# Mutations in a minibinder against a YecA family protein

The target is a YecA family protein from Thioalkalivibrio, possibly a single domain of it.

Target sequence: MTNPTAGLSDDELDELDAFFMSHAVPEAAMDLAMLDGYLTAIALNPELIPPSVWLPWVWDMDAGNDDPAFNDRAQAEWILGLVMRHYNHVLTMVSAGFPEPIFGQPIAAQGGSFTIVEEWAEGFVFGMSTFADPWWTQLQEQAPDLLAPILLHGTDEGLETLEEFTEETEALLRDAPDQIVESVQQLQDYFAPFQKQLAEQRTKSVRRAGPKIGRNDPCPCGSGKKYKKCCGATPDPA

Starting binder sequence: MPSASELSKRDMQRIIKRLRRYRGNTKRFRVILKRFAKYFPDFFEELLKELFGDDFDYADEYLDDDFFERAR

The predicted pose of the binder on its target:
């Protein structure tokens, strides 16, 4: 049996990566590392952003309008399934305080290896900027230093700071993976109280809306139809 | 002497895709190229051919002599 919150296998990650690198995706589509950074920013946001809202940007960072050229419905369901399973895994791991960023391949260099983090950081910044209000805007006013490792690698200003090859900038590049993990953990600690507050508000609103309406009860709108065939017929975004 | 780093075909394609995204942002494009030249000098000419084809002179607009000196 497949655990729906389990991470993708290595073969499944390779398949998703190959799809993003293929001619099936628009030129403005994310890659796998960029997707993981993007989903991490969404997972941290106390605002609940449903897949119907965030998914179009995965395929088209310019406007969220263009879609992949899937071969058929079965491929579409499979690839979208991989994206959704990865999203649920990111939610679980970030919430638990154990983020597992997907970075680029390590670079072998004199004295060790570097991990390329810029695609991940750019994806994170994109998710933060696209869904900024109110929570990312508040964080940038209240605690901007929590973003420092991510902004260093994910923005034009940060990349200009790292342009010179000095002992200081090479140390920042070597430390980047660990600094980004620490940043995500600190961001989760910052946002956790607000995530909890919003979850409690949603629960109170449901209870204040009154008695539970059964699927076969008459719809409260007065149409004379059963709830499941009237107001309860809205498609579930999942 | 820096040791050669192996760069897979898939890694090269990722770097090319990223750089094409940033052709309209000259500063970010230069920084990423400069970093690539530093860490993958043996593959830099191939990268430039993949990005610009036979139009190598466009690469000089993004790179200066100081950049190439430091990338060696």
């Amino acid at each position: 049996m497949t655990n729906p919150t389990a991470g993708l296998s290595d073969d499944e990650l390779d398949e998703l990566d190959a799809f993003f690198m293929s001619h099936a995706v628009p030129e403005a589509a994310m890659d796998l590392a960029m997707l993981d950074g993007y989903l991490t920013a969404i997972a941290l946001n106390p605002e609940l952003i449903p897949p119907s809202v965030w998914l179009p940007w995965v395929w088209d960072m310019d406007a969220g309008n263009d879609d992949p050229a899937f071969n058929d419905r079965a491929q579409a369901e499979w690839i979208l399934g991989l994206v959704m399973r990865h999203y649920n895994h990111v939610l679980t791991m970030v919430s638990a305080g154990f983020p597992e960023p997907i970075f680029g391949q390590p670079i072998a260099a004199q004295g060790g290896s570097f991990t390329i983090v810029e695609e991940w950081a750019e994806g994170f910044v994109f998710g933060m900027s696209t869904f900024a209000d109110p929570w990312w805007t508040q964080l940038q006013e209240q605690a901007p230093d929590l973003l420092a490792p991510i902004l260093l690698h994910g923005t034009d200003e940060g990349l200009e700071t790292l342009e010179e090859f000095t002992e200081e900038t090479e140390a920042l590049l070597r430390d980047a993976p660990d600094q980004i993990v620490e940043s995500v953990q600190q961001l989760q600690d910052y946002f956790a109280p607000f995530q909890k507050q919003l979850a409690e508000q949603r629960t109170k609103s449901v209870r204040r809306a009154g008695p539970k309406i059964g699927r076969n009860d008459p719809c409260p709108c007065g149409s004379g139809k059963k709830y499941k065939k009237c107001c309860g017929a809205t498609p579930d975004p999942a | 002497m820096p040791s050669a780093s192996e760069l897979s075909k898939r890694d090269m394609q990722r770097i090319i895709k990223r750089l094409r995204r940033y052709r309209g942002n000259t500063k970010r494009f230069r920084v990423i190229l400069k970093r690539f030249a530093k860490y993958f000098p043996d593959f830099f000419e191939e990268l430039l051919k993949e990005l610009f084809g036979d139009d190598f002179d466009y690469a000089d607009e993004y790179l200066d002599d100081d950049f190439f000196e430091r990338a060696r």

All structures and outcomes described here come from computational prediction, and none is an experimental measurement.

## Arg10Gln and Val31Arg

Together, Arg10Gln and Val31Arg are predicted to be harmful. In the starting design, which is the first baseline, binder Arg10 in helix 1 forms a salt bridge with target Asp17, and Val31 in helix 2 rests against target Leu159 and Glu163. The variant cannot be placed reliably on the target. Losing a charge pair or crowding a nonpolar contact could be responsible, but the two effects cannot be separated.

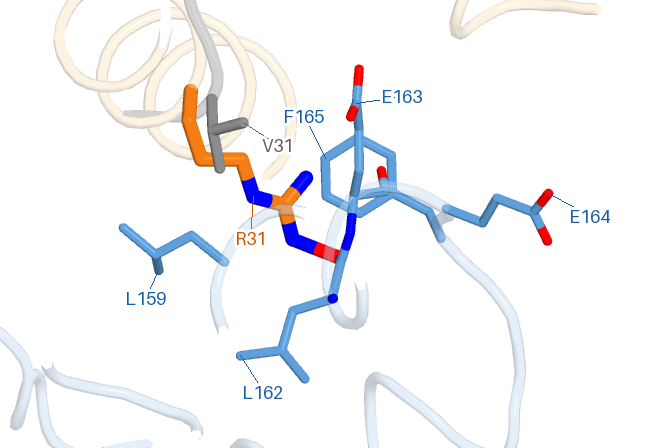
Val31Arg near target Leu159, Leu162 and Glu163, with the old side chain in gray, the new one in orange and target residues in blue. Only one of the repeated predictions is pictured each time, with dashes for its possible hydrogen bonds; some don't hold up in repeat predictions, and the text doesn't count them.

## Arg35Leu

Arg35Leu leaves predicted affinity about the same. Leucine cannot form the salt bridge that this helix 2 arginine makes with target Glu118, but the variant's pose is too uncertain to show whether anything compensates. The baseline keeps arginine.

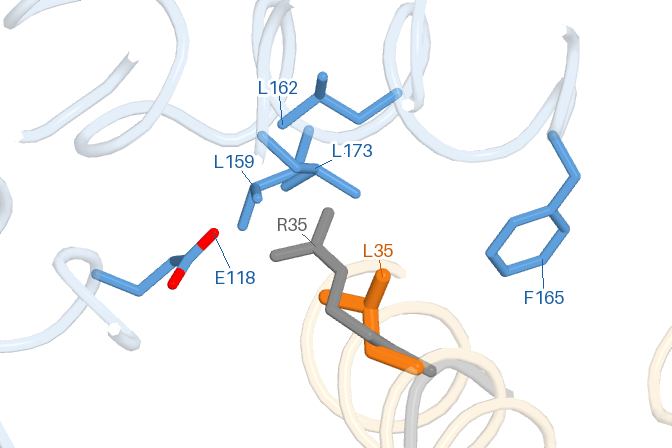
Arg35Leu beside target Glu118, Leu159 and Leu162.

## Arg14Glu

Predicted affinity decreases with Arg14Glu. Binder Arg14, in helix 1, pairs with target Asp17 and lies against Met21. No dependable pose emerges for the variant, although a carboxylate here would plausibly repel Asp17 as well as remove the salt bridge.

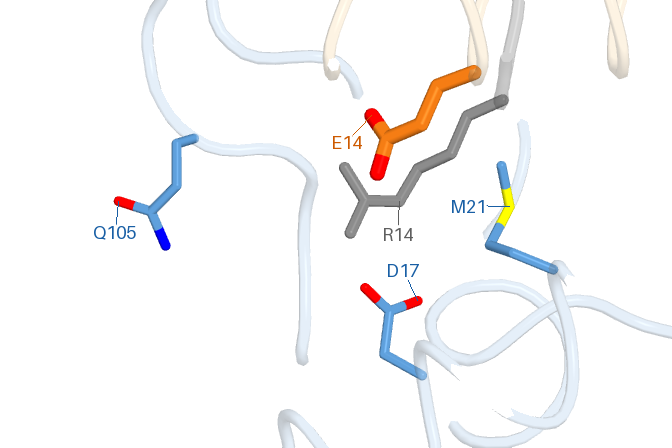
Arg14Glu with target Asp17, Met21 and Gln105.

## Arg35Gln

Arg35Gln is predicted to be harmless, but brings no gain and is not kept. Glutamine can donate hydrogen bonds yet lacks the charge that pairs with target Glu118. Its actual contacts remain unresolved.

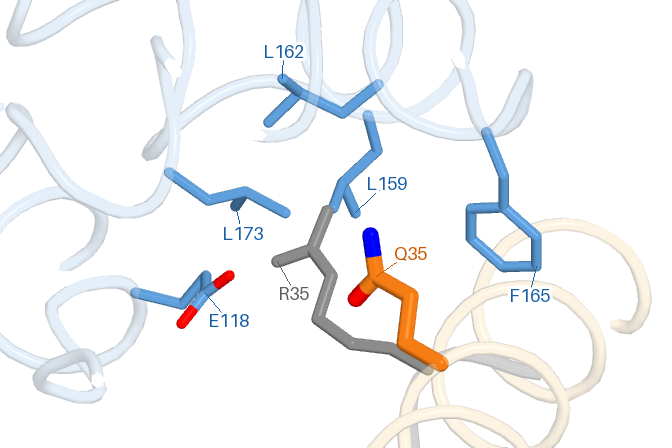
Arg35Gln near target Glu118, Leu162 and Phe165.

## Met1Glu

Met1Glu makes no appreciable difference to predicted affinity and is set aside. Neither residue at the binder's N-terminus has a lasting contact with the target, so the added charge probably has little to act on.

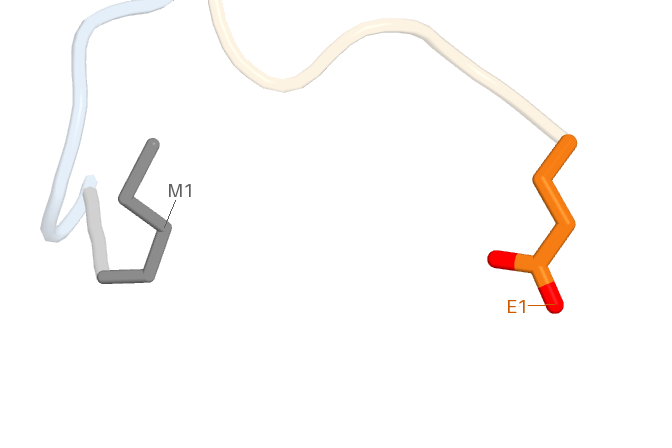
Met1Glu, with the old binder overlaid on the new pose and no target residue close enough to draw.

## Pro2Asn

The prediction for Pro2Asn is neutral, and the baseline stands. This loop position makes no persistent target contact with either side chain. Elsewhere, the salt bridge between binder Lys38 and target Glu170 disappears without evident cost.

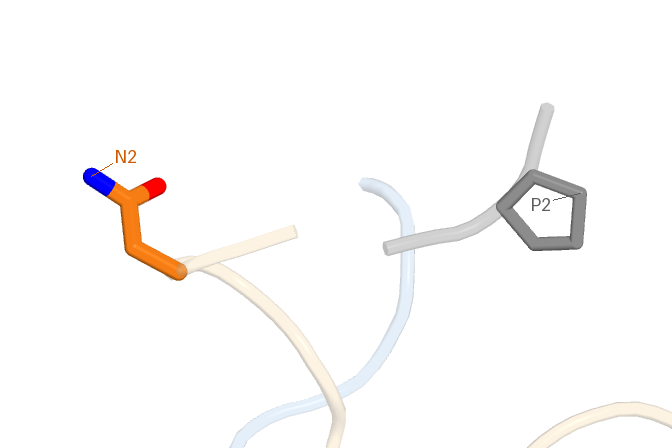
Pro2Asn, with the old binder overlaid on the new pose and no target residue within drawing range.

## Asp11His

Asp11His gives a predicted gain and joins the baseline. In helix 1, Asp11 touches target Gln105, whereas histidine lies against Ile116. A largely neutral ring probably suits that nonpolar side chain better than a carboxylate does, and it removes a negative charge facing an acidic target. Binder Tyr39 also gains a hydrogen bond to target Glu170, while Arg10 loses its salt bridge to Asp17.

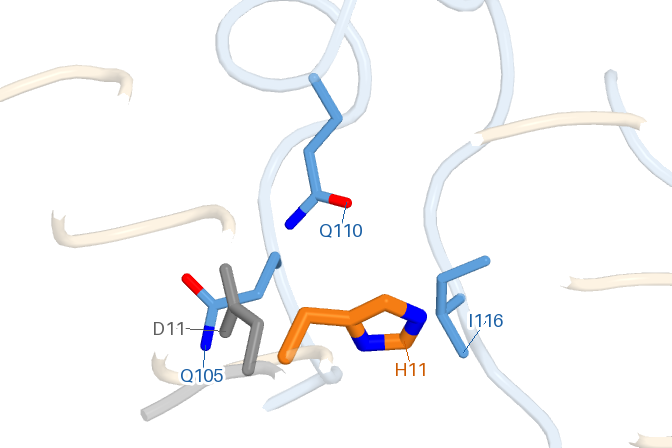
Asp11His among target Gln105, Gln110 and Ile116.

## Arg35Met

On the His11 baseline, Arg35Met is predicted to be harmful. Methionine is long and flexible like arginine but offers no charge to target Glu118, and the variant has no well-defined pose. Since leucine and glutamine are tolerated in the starting design, the value of this salt bridge may depend on the rest of the interface.

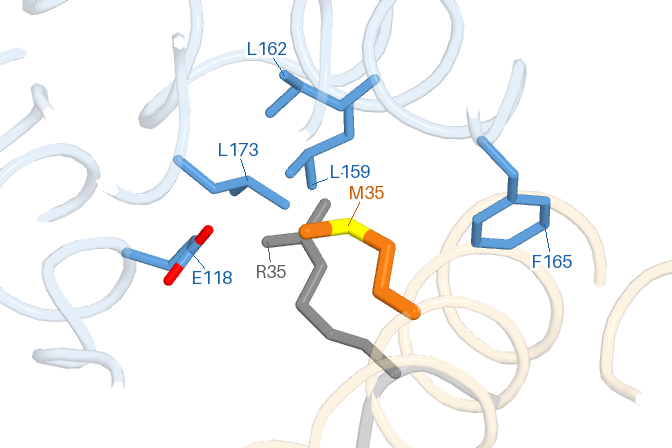
Arg35Met with target Glu118, Leu159 and Leu162.

## Arg35Tyr

A predicted loss follows from Arg35Tyr, so arginine stays. A bulky, uncharged ring replaces the partner of target Glu118. The complex is too poorly defined to tell whether size or missing charge matters more.

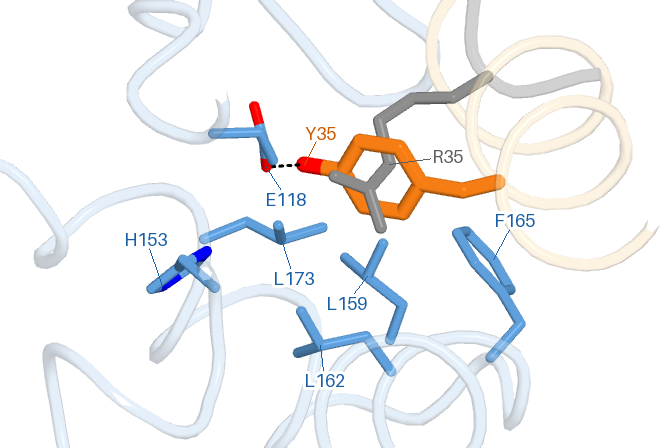
Arg35Tyr near target Glu118, His153 and Leu162.

## Arg14Asn

Arg14Asn lowers predicted affinity and is discarded. Asparagine is short and neutral, ill suited to reproducing arginine's contacts with target Asp17 and Met21, and its placement is uncertain. Taken with Arg14Glu, this suggests that the position needs arginine's positive charge or reach, and that avoiding repulsion is not enough.

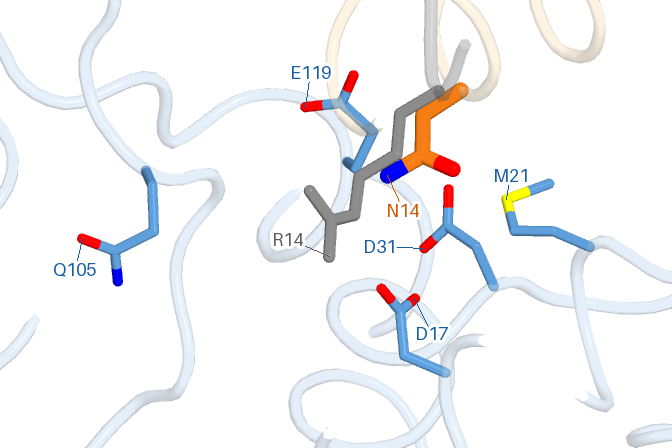
Arg14Asn with target Asp17, Met21 and Asp31.

## Arg21Ile and Val31Leu

Predicted affinity increases when Arg21Ile and Val31Leu are combined, and both are carried forward. Binder Arg21, in helix 1, hydrogen-bonds to the backbone of target Ala29 and touches Met34. Isoleucine gives up the hydrogen bond but nestles against Ala28 and Met34. In helix 2, Leu31 retains valine's contacts with target Leu159 and Glu163.

Elsewhere, binder Arg18 gains a salt bridge to target Glu118 and a contact with Met34, and Pro41 reaches Gln110. The links from binder Arg28 to target Glu122 and from Tyr39 to Glu170 are lost. Better nonpolar packing is a plausible explanation, though neither mutation can be credited alone.

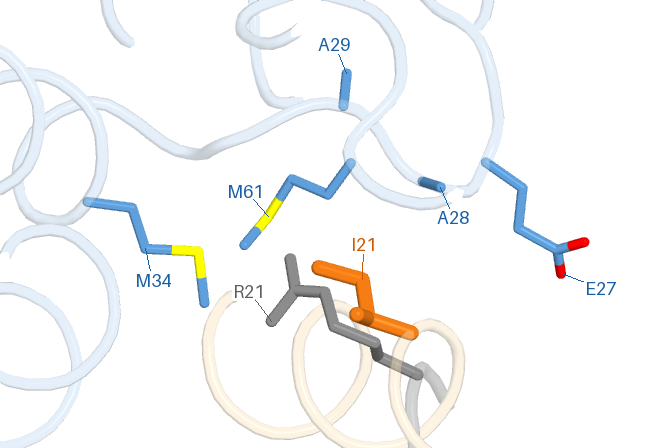
Arg21Ile beside target Ala28, Ala29, Met34 and Met61.

## Tyr39Met

Tyr39Met is predicted to be helpful and enters the baseline. Tyrosine, at the end of helix 2, contacts target Phe114 and Leu173. Methionine keeps Phe114, exchanges Leu173 for Ala109 and Phe165, and forms a backbone-to-backbone hydrogen bond with Gln110. An aliphatic side chain may fit this hydrophobic patch better than a rigid phenol ring. Neighboring binder Lys38 also gains a hydrogen bond to the backbone of target Glu163.

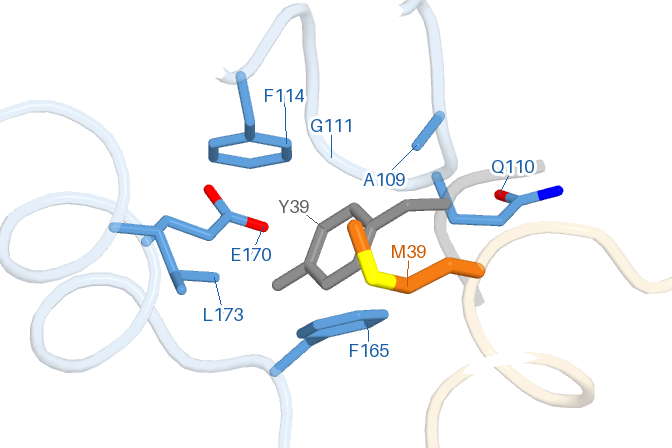
Tyr39Met among target Ala109, Gln110, Phe114, Phe165 and Leu173.

## Met39Leu

Met39Leu is harmless in the prediction, and methionine is retained. Leucine touches the same target residues, Ala109, Phe114 and Phe165, but lacks the backbone hydrogen bond with Gln110. The shared hydrophobic contacts therefore seem to matter more than that bond.

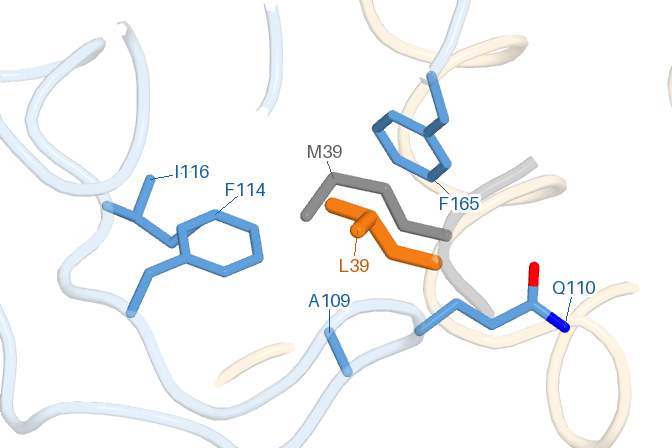
Met39Leu with target Ala109, Phe114 and Phe165.

## Ala4Asn

With Ala4Asn, predicted affinity increases, and this variant becomes the baseline. Alanine, at the start of helix 1, has no stable target contact. Asparagine lies against target Ala108 and hydrogen-bonds to its backbone, probably helping to anchor the helix end to that strand. Binder Arg18 also picks up a salt bridge with target Glu119.

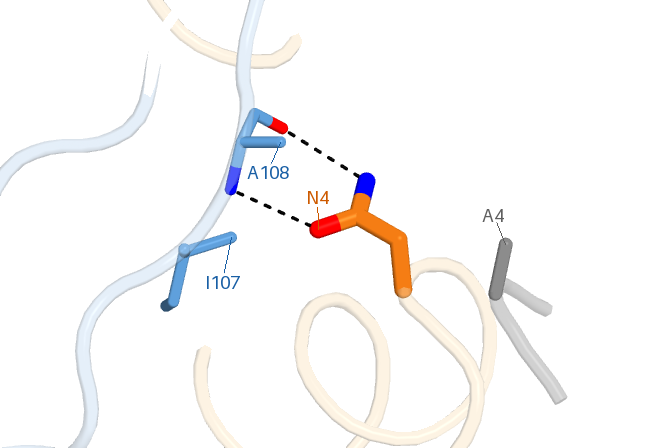
Ala4Asn next to target Ile107 and Ala108.

## Arg70Met

Predicted affinity is essentially unchanged by Arg70Met, which is not adopted. The position lies in the binder's C-terminal loop, where neither side chain consistently engages the target.

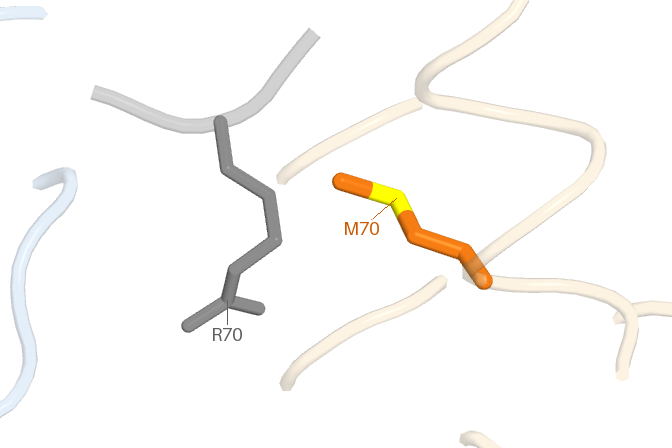
Arg70Met, with the old binder overlaid on the new pose and no target residue near enough to show.

## Thr26Pro

Thr26Pro brings neither a predicted gain nor a loss, so threonine remains. Neither residue makes a sustained target contact, and the position opens helix 2, where proline is usually tolerated. Binder Lys34 gains a salt bridge with target Glu163, to no clear benefit.

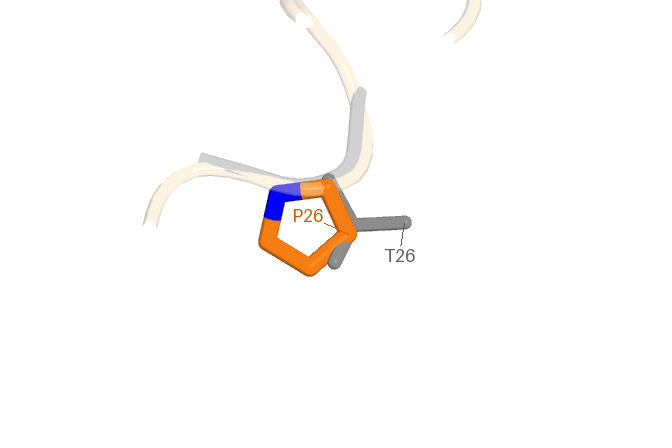
Thr26Pro, with no target residue close enough to draw.

## Arg35Met with Asn4, His11, Ile21, Leu31 and Met39

On this baseline, Arg35Met causes a large predicted loss and is rejected. Arginine both lies against target Glu118 and forms a salt bridge with it, whereas methionine touches Leu162 instead. The change spreads to helix 1: binder Asn4 and Leu7 lose their packing against target Ala108 and Gln105, and Arg18 loses its salt bridge with Glu119. A new contact between binder Tyr22 and target Met34 does not make up for this. Arg35 may help hold both helices in position once the surrounding interface is well formed.

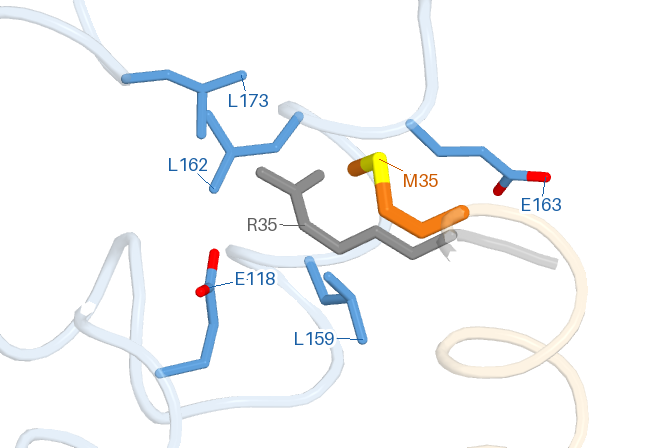
Arg35Met with target Glu118, Leu162 and Glu163.

## Final design and what the target favors

The best design carries Ala4Asn, Asp11His, Arg21Ile, Val31Leu and Tyr39Met. Its predicted affinity is far higher than that of the starting design, and its interface is modelled with confidence.

Final binder sequence: MPSNSELSKRHMQRIIKRLRIYRGNTKRFRLILKRFAKMFPDFFEELLKELFGDDFDYADEYLDDDFFERAR

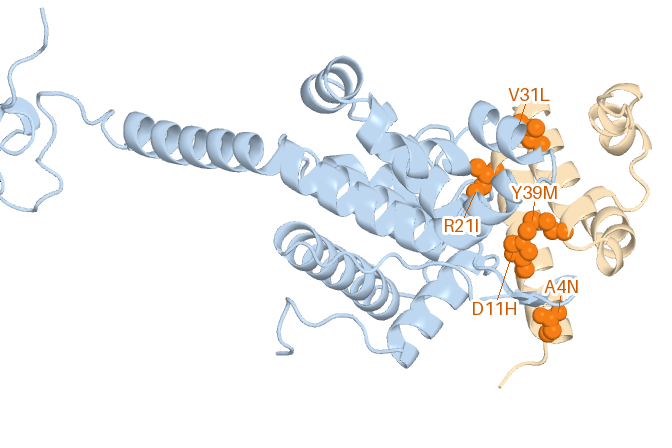
The final complex, with the target in pale blue, the binder in pale orange and side chains that differ from the start as orange spheres.

The predictions favor positive side chains facing the target's acidic residues. Binder Arg14 pairs with target Asp17, and Arg35 with Glu118, and no tested replacement improves on either. The final model also pairs binder Arg18 with target Glu119 and Glu122, Lys27 with Glu160, and Arg28 with Asp156, although these positions are untested.

Between the charge pairs, the predictions favor neutral side chains that pack well. Binder His11 meets target Ile107 and Ile116, and methionine or leucine at position 39 meets Phe114 and Phe165. Binder Ile21 against target Ala28, Met34 and Met61, and Leu31 against Leu159, are supported only as a pair. Asparagine at position 4 adds a hydrogen bond to the backbone of target Ala108.

The predictions argue against aspartate at binder position 11, glutamate or asparagine at 14, methionine or tyrosine at 35, and the combination of Gln10 with Arg31. The mutations tried at positions 1, 2, 26 and 70, which lack lasting target contacts, offer no predicted benefit.